Scientist: How does a small protein hold a surface that mixes acidic side chains with tyrosines and greasy residues? It has to bury the hydrophobic parts without stranding the charges. The target is a YkgJ family cysteine cluster protein from Thermoprotei, or possibly one domain of it, and the binder is a three-helix minibinder of 63 residues.

Target: MRYFTWKRDYCTKCGKCCLETEMILLRSDIERIKSLGYDESFFVREIYGYKVLKNANGHCVFYNPLTKKCRIYPARPIGCRLYPIIYDEERGVTVDSYCPLANTVTKDELRRASRIIDKIVDELSRS

Starting binder: MSIREARRLYRRLIDAAIAAGNRREAQRLYEEFVRLARERGASAGQVSQSFWIFWEAIRRMPQ

The two are predicted to dock like this:
Amino acid sequence: MRYFTWKRDYCTKCGKCCLETEMILLRSDIERIKSLGYDESFFVREIYGYKVLKNANGHCVFYNPLTKKCRIYPARPIGCRLYPIIYDEERGVTVDSYCPLANTVTKDELRRASRIIDKIVDELSRS
Amino acid sequence: MSIREARRLYRRLIDAAIAAGNRREAQRLYEEFVRLARERGASAGQVSQSFWIFWEAIRRMPQ
Repeated sequence: MRYFTWKRDYCTKCGKCCLETEMILLRSDIERIKSLGYDESFFVREIYGYKVLKNANGHCVFYNPLTKKCRIYPARPIGCRLYPIIYDEERGVTVDSYCPLANTVTKDELRRASRIIDKIVDELSRS
Repeated sequence: MSIREARRLYRRLIDAAIAAGNRREAQRLYEEFVRLARERGASAGQVSQSFWIFWEAIRRMPQ
């Protein structure tokens, strides 16, 4: 899904959200990345029953800090594709001001992402 | 101390409290980190990304 077209141009020069990230991975995320040829042990960490994107040397295992590029950008986990729109336990669906592009998120983008995030949160809560 | 450094410290302390079965201490540490982070201007993502998992884990602990 091409949710934030402008995000691709900026994000290949930024990478803030790839530094020490603990992005939750859905089964579909894991299967998609495995289909590229990666073993789960390379990119999945389990924390209290949740599958989480692994870091190495302070950044996501797929992020190259020299080039500032993600090796799997077109196949990124859904959470990475929706960022800076996130789920907060207290506020629900919200925009993360840590991202320099947070101010560019429109009401329509937030509404569309909310439907996706609600399904994700519901799925994660059943476990 | 930066928000990132605080997150790493509290992660270790909460992990230890959970491993010890000390729900009350785990909960106290969780709440302390959230308060500290907000005082330092942490964004929703800086708090939530670290802590939704811990919040769920603590809630599942026996009393």

Colleague: The structures here are computed, and every effect on binding is a judgment from a modelled interface, with nothing measured. Each variant is compared with the reference, the best design up to that point.

Scientist: Does S50->A make the binder stick better?

Colleague: No, predicted binding stays roughly where it was. The binder's S50, in helix 3, only grazes the target's E22, and alanine does the same, so the hydroxyl seems to contribute little here. Binder S48 also settles against target D88. The reference is unchanged.

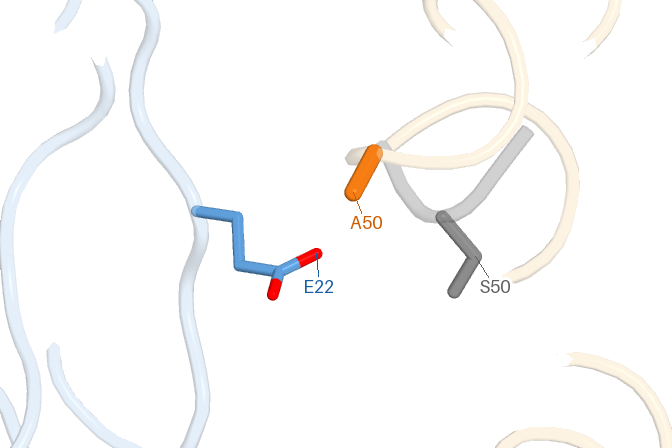
S50->A beside target E22, with the old side chain gray, the new one orange and the target's residues blue. These views use one predicted model apiece and draw its polar contacts as dashes; some don't hold up in repeat predictions, and the text doesn't count them.

Scientist: Would S43->T bind better or worse than the reference?

Colleague: Neither; it is predicted to be about the same. In the loop before helix 3, either side chain hydrogen-bonds to target D96 and lies against S97 and Y98. Threonine keeps the hydroxyl, and its extra methyl apparently fits. Binder W52 also reaches target Y87, but serine stays.

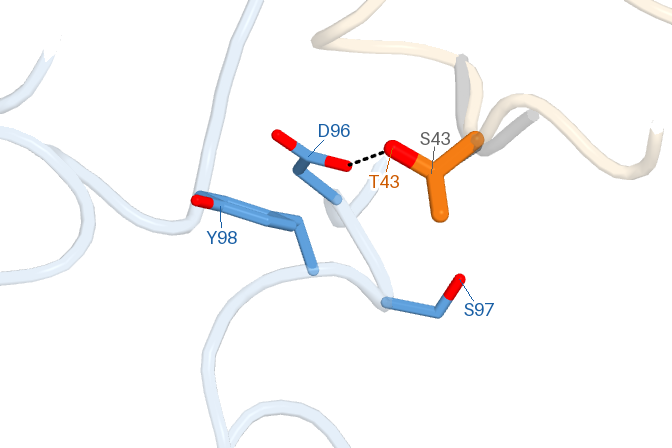
S43->T with target D96, S97 and Y98.

Scientist: Does I53->Q disrupt association with the target?

Colleague: Yes, association is predicted to suffer, so isoleucine stays. From helix 3, I53 nestles among the target's I24, I47, Y48 and Y50. With glutamine, no reliable bound arrangement emerges. Burying a polar amide in that hydrophobic patch probably costs more than it returns.

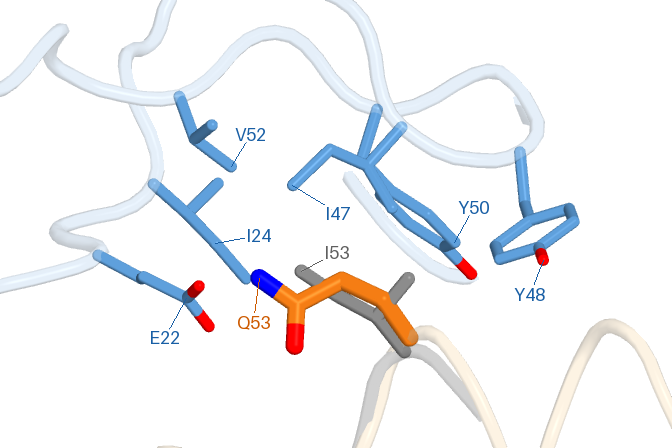
I53->Q among target I24, I47, Y48 and Y50.

Scientist: Suppose we introduce A6->I + R11->L + Q49->H + S50->T. What happens to binding?

Colleague: Predicted binding stays put, and none is kept. In helix 1, position 6 has no lasting contact either way, while leucine removes R11's salt bridge to target E22 and its proximity to the like-charged R45. In helix 3, position 49 exchanges its hydrogen bond to target T21 for packing on M23, and T50 hydrogen-bonds to E22. Gains and losses may cancel.

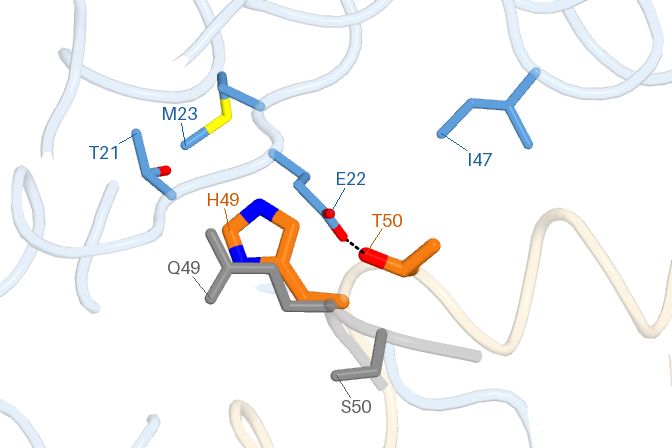
Q49->H + S50->T near target T21, E22 and M23.

Scientist: Does Q49->H alone improve binding?

Colleague: No, computed binding is about level, so glutamine stays. Histidine, also able to donate and accept hydrogen bonds, preserves the bond to target T21. It adds packing on E22 and a bond to that residue's backbone, yet the extra contacts bring no clear benefit.

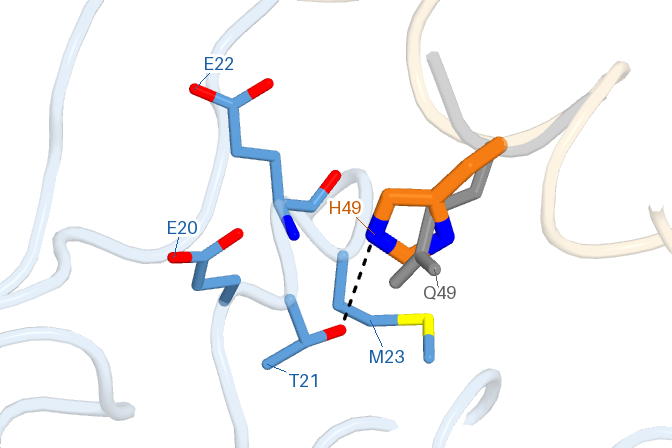
Q49->H beside target T21 and E22.

Scientist: Would F54->Y bind better or worse?

Colleague: Better, by the prediction, and it becomes the reference. Both rings lie against the target's Y48 from helix 3. The added hydroxyl shows no new hydrogen bond, so the contacts don't explain the gain.

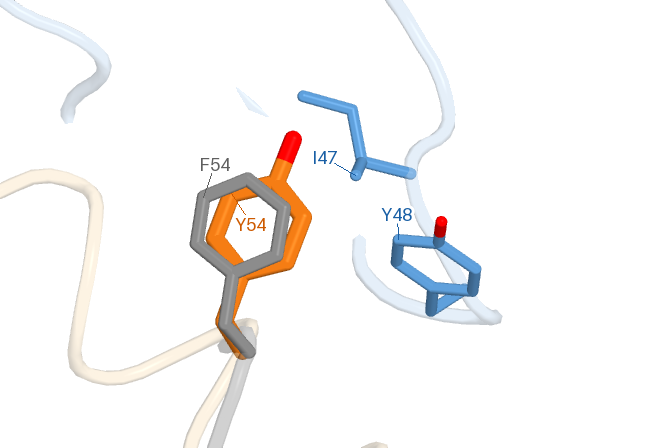
F54->Y next to target I47 and Y48.

Scientist: Does Y30->F disrupt association?

Colleague: No, modelled association is unaffected, and Y30 stays. Removing the hydroxyl costs this helix 2 residue its hydrogen bond to target E89. The surroundings shift too: binder R38 and S48 lose their polar links to target D88, while binder F51 and W52 gain packing on E89 and Y87 respectively. The bond looks dispensable, perhaps because packing compensates.

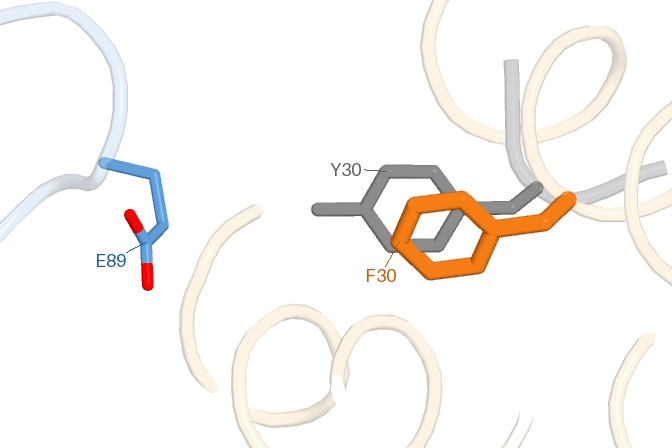
Y30->F near target E89.

Scientist: What happens if S43->T goes into this reference?

Colleague: Predicted binding again holds steady. Threonine retains the hydrogen bond to target D96 and the contact with S97 and Y98, though binder R4 loses a bond to Y98. Either small hydroxyl side chain seems to serve, and serine remains.

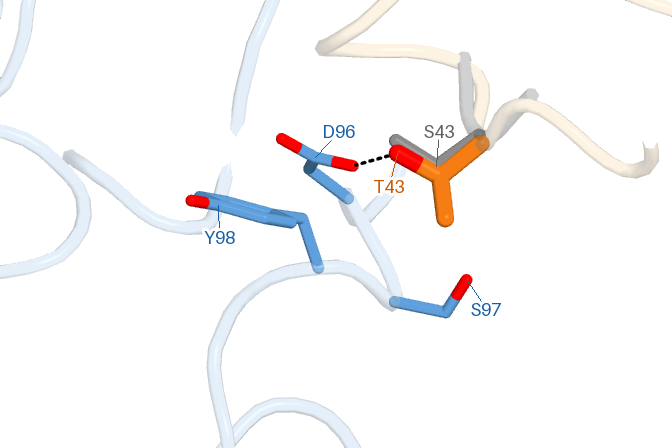
S43->T against target D96, S97 and Y98.

Scientist: Does I18->F + R38->V + G45->H + R59->N make the binder stick better?

Colleague: No, predicted binding is far worse, with no credible placement on the target, and all are dropped. In the reference, I18 in helix 1 rests on target Y48, and R38 in helix 2 forms salt bridges with D88 and E90. In helix 3, G45 bonds through its backbone to D96, and R59 brushes S125. Valine cannot pair with acids, and histidine may crowd the close approach glycine allows, but no single swap can be blamed.

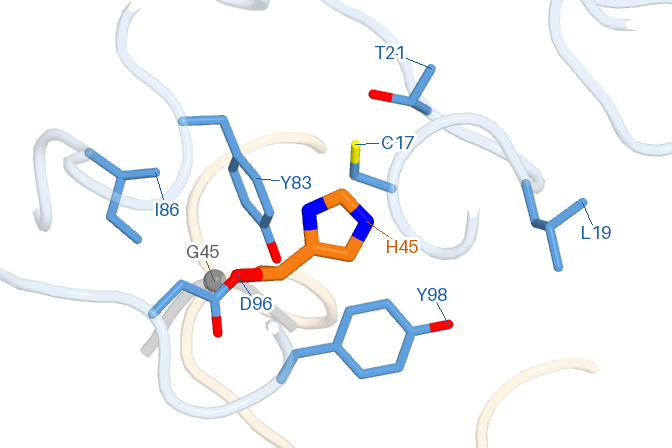
G45->H among target T21, I86, D96 and Y98.

Scientist: Would Y54->I bind better or worse?

Colleague: Neither, as modelled, so tyrosine stays. Isoleucine still covers target Y48, while binder R11 and S48 gain contact with target I47 and D88 respectively. Since isoleucine matches tyrosine, neither a ring nor a hydroxyl appears essential, and phenylalanine's poorer showing remains unexplained.

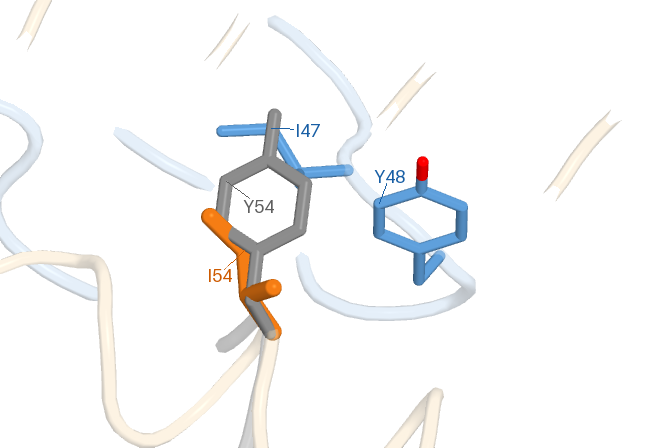
Y54->I next to target I47 and Y48.

Scientist: Does W52->F disrupt association?

Colleague: No, association is predicted to improve, making this the reference. In helix 3, tryptophan lies against the target's I24, Y50, L124 and E89. Phenylalanine keeps the hydrophobic partners and touches Y87 in place of E89. The smaller ring may fit this hollow more comfortably, without pressing on an acid.

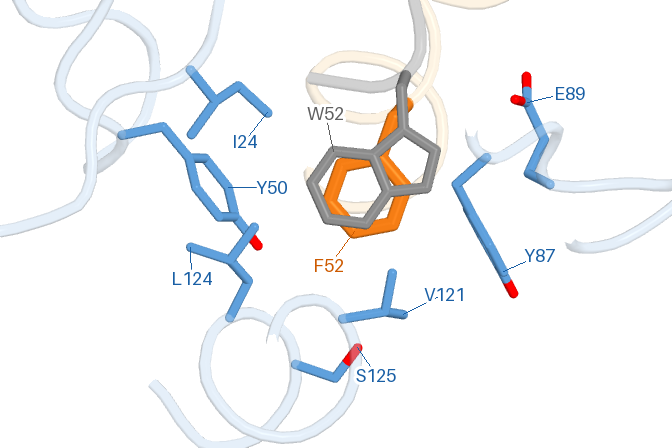
W52->F among target I24, Y50, Y87, E89 and L124.

Scientist: What happens with R8->K + I18->P + S43->A + S50->E?

Colleague: Predicted binding falls sharply, the complex cannot be modelled with confidence, and the reference stands. Before the swaps, R8 pairs with target E20, I18 leans on Y48, and S43 and S50 hydrogen-bond to D96 and E22 respectively. Lysine keeps the charge, but proline may distort helix 1, alanine lacks the hydroxyl, and glutamate would face another acid. Any of these could contribute.

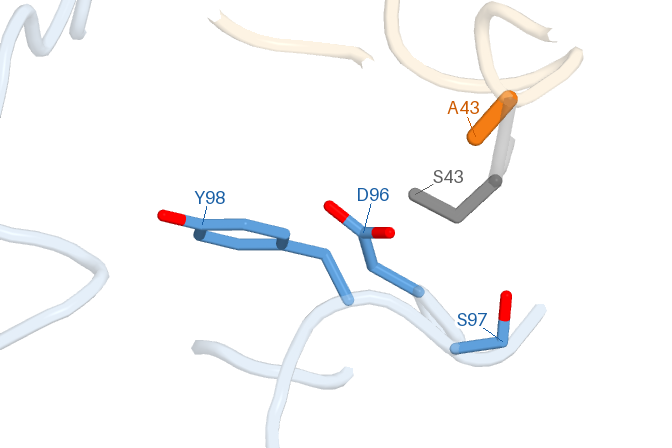
S43->A with target D96, S97 and Y98.

Scientist: Does W55->R make the binder stick better?

Colleague: Yes, predicted binding improves, and this is the new reference. Tryptophan, in helix 3, simply lies against target E89. Arginine keeps that contact and adds a salt bridge, so matching the acid's charge is the likely benefit. Binder R38 and A44 also gain packing on target E90 and D88 respectively.

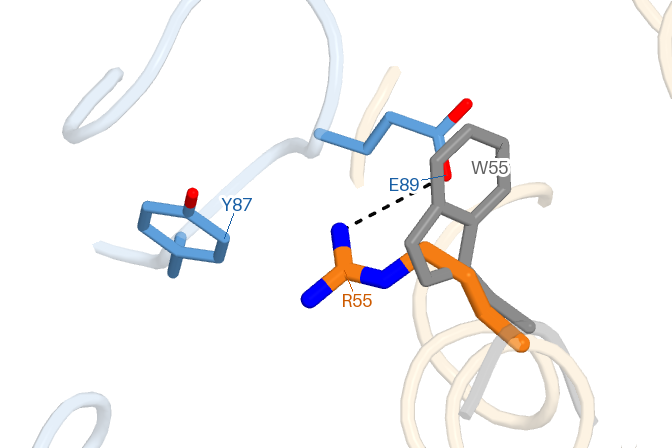
W55->R near target Y87 and E89.

Scientist: Would F52->M + R55->M + R59->E + R60->N bind better or worse?

Colleague: Far worse in the prediction, so none is kept. All lie in helix 3. M52 only skims the hollow that phenylalanine filled, and M55 gives up the salt bridge to target E89. E59 loses the hydrogen bond to the backbone of target S125, and N60 loses those to target Y50 and the L124 backbone. Binder E56 gains a bond to target Y50, evidently too little to offset the combined losses.

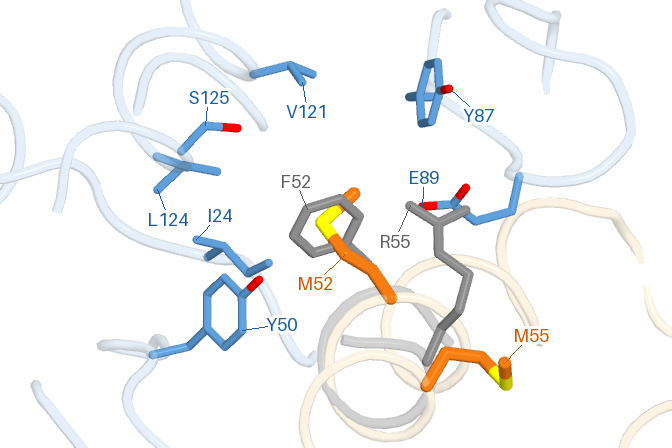
F52->M + R55->M near target I24, Y50, E89 and L124.

Scientist: Does R59->E by itself disrupt association?

Colleague: Yes, modelled association weakens, and arginine stays. R59 hydrogen-bonds to the backbone of target S125, near the chain's end. Glutamate cannot donate to a backbone carbonyl, which plausibly explains its loss of contact. Binder R60 also loses its bond to target L124, and binder R7 its salt bridge to E20. This swap may account for part of the previous variant's decline.

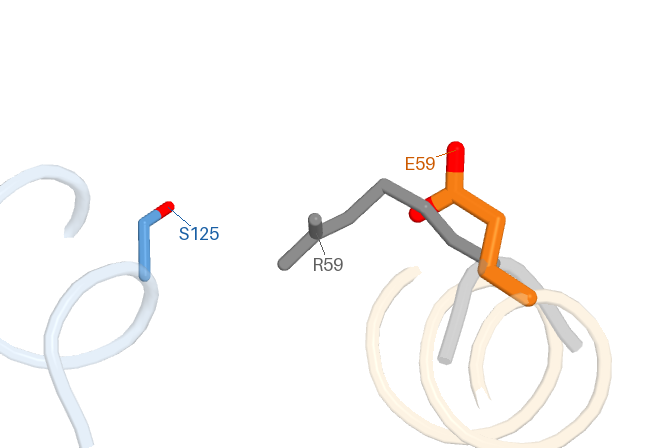
R59->E near target S125.

Scientist: And if we introduce S50->Y?

Colleague: Predicted binding decreases, so the reference stands. Serine only just reaches target E22 here, whereas tyrosine presses against it. More contact is not necessarily useful: a bulky ring may crowd the acid or shield it from water, which would fit the tolerance for small alanine.

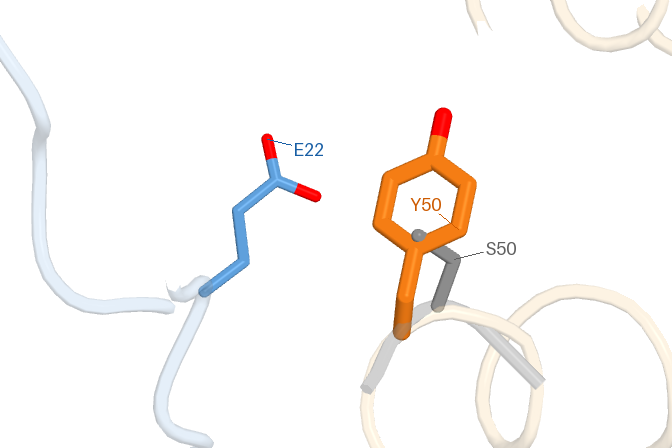
S50->Y beside target E22.

Scientist: Does R11->L + Q49->N + F51->L + E56->M make the binder stick better?

Colleague: Yes, binding is predicted to improve, and all enter the reference. L11 gives up the salt bridge to target E22, which binder R7 takes over. In helix 3, Q49 had only faint contacts, while the shorter N49 hydrogen-bonds to the backbone of E22 and packs against E22 and I24. L51 grazes target E89. M56 rests on target Y50 as glutamate did, but without a negative charge near an acidic surface. The credit cannot be divided among them.

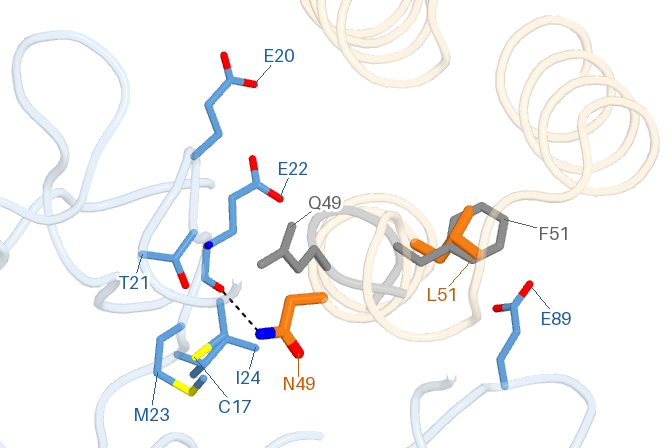
Q49->N + F51->L near target E22, I24 and E89.

Scientist: Would A16->Q + R40->A + V47->L + S50->T bind better or worse?

Colleague: Better, as predicted, and all are carried forward. Binder positions 16, 40 and 47, in helices 1, 2 and 3, make no lasting target contact before or after. T50 keeps a hydrogen bond to target E22, although the backbone bonds involving E22 disappear for both it and N49. Binder R8 loses its salt bridge to target E20, and R4 its bond to Y98. The contacts don't explain the gain; an effect on the binder's own fold is possible.

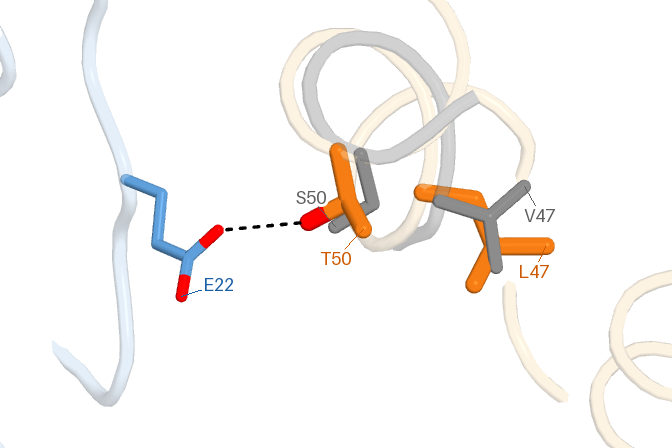
S50->T + V47->L with target E22.

Scientist: Which design comes out best overall?

Colleague: That last one. Its interface is confidently modelled, and its predicted binding is far better than the starting design's. It carries R11->L + A16->Q + R40->A + V47->L + Q49->N + S50->T + F51->L + W52->F + F54->Y + W55->R + E56->M.

Final binder: MSIREARRLYLRLIDQAIAAGNRREAQRLYEEFVRLAREAGASAGQLSNTLFIYRMAIRRMPQ

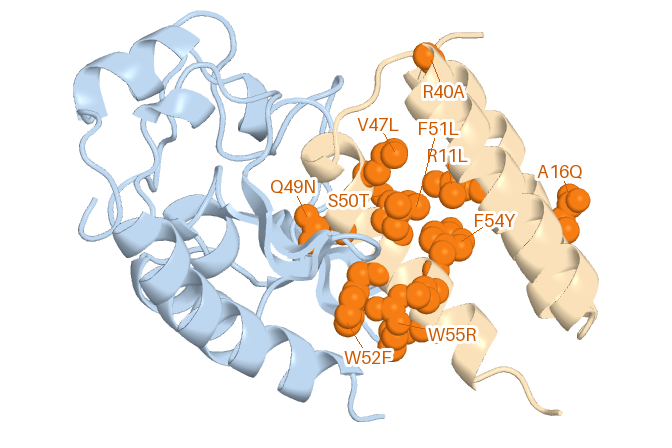
The final complex, with the target pale blue, the binder pale orange and the side chains that differ from the start as orange spheres.

Scientist: So what does this target want from a binder?

Colleague: The predictions favor a hydrophobic center on helix 3. Binder I53 sits among target I24, I47, Y48 and Y50, and phenylalanine does better than tryptophan at binder position 52, against target Y50 and L124. Tyrosine or isoleucine at position 54 covers target Y48, alongside binder I18 and A57.

Around that center, they favor arginines facing acids and exposed backbone. Binder R55 pairs with target E89, and R59 is preferred to glutamate near the target's chain end. Binder R38 meets D88 and E90, R4 and R7 meet E20 and E22, and R60 bonds to target Y50 and the nearby backbone, though these are not tested singly.

Small side chains suit the close approaches: serine or threonine at binder position 43 and the retained G45 by target D96, and a small residue at binder position 50 by E22. The predictions argue against a polar amide at 53, an acid at 59 and a bulky ring at 50. Changes at binder positions 18, 38 and 45 also call for caution, although they appear only in combinations with far weaker predicted binding.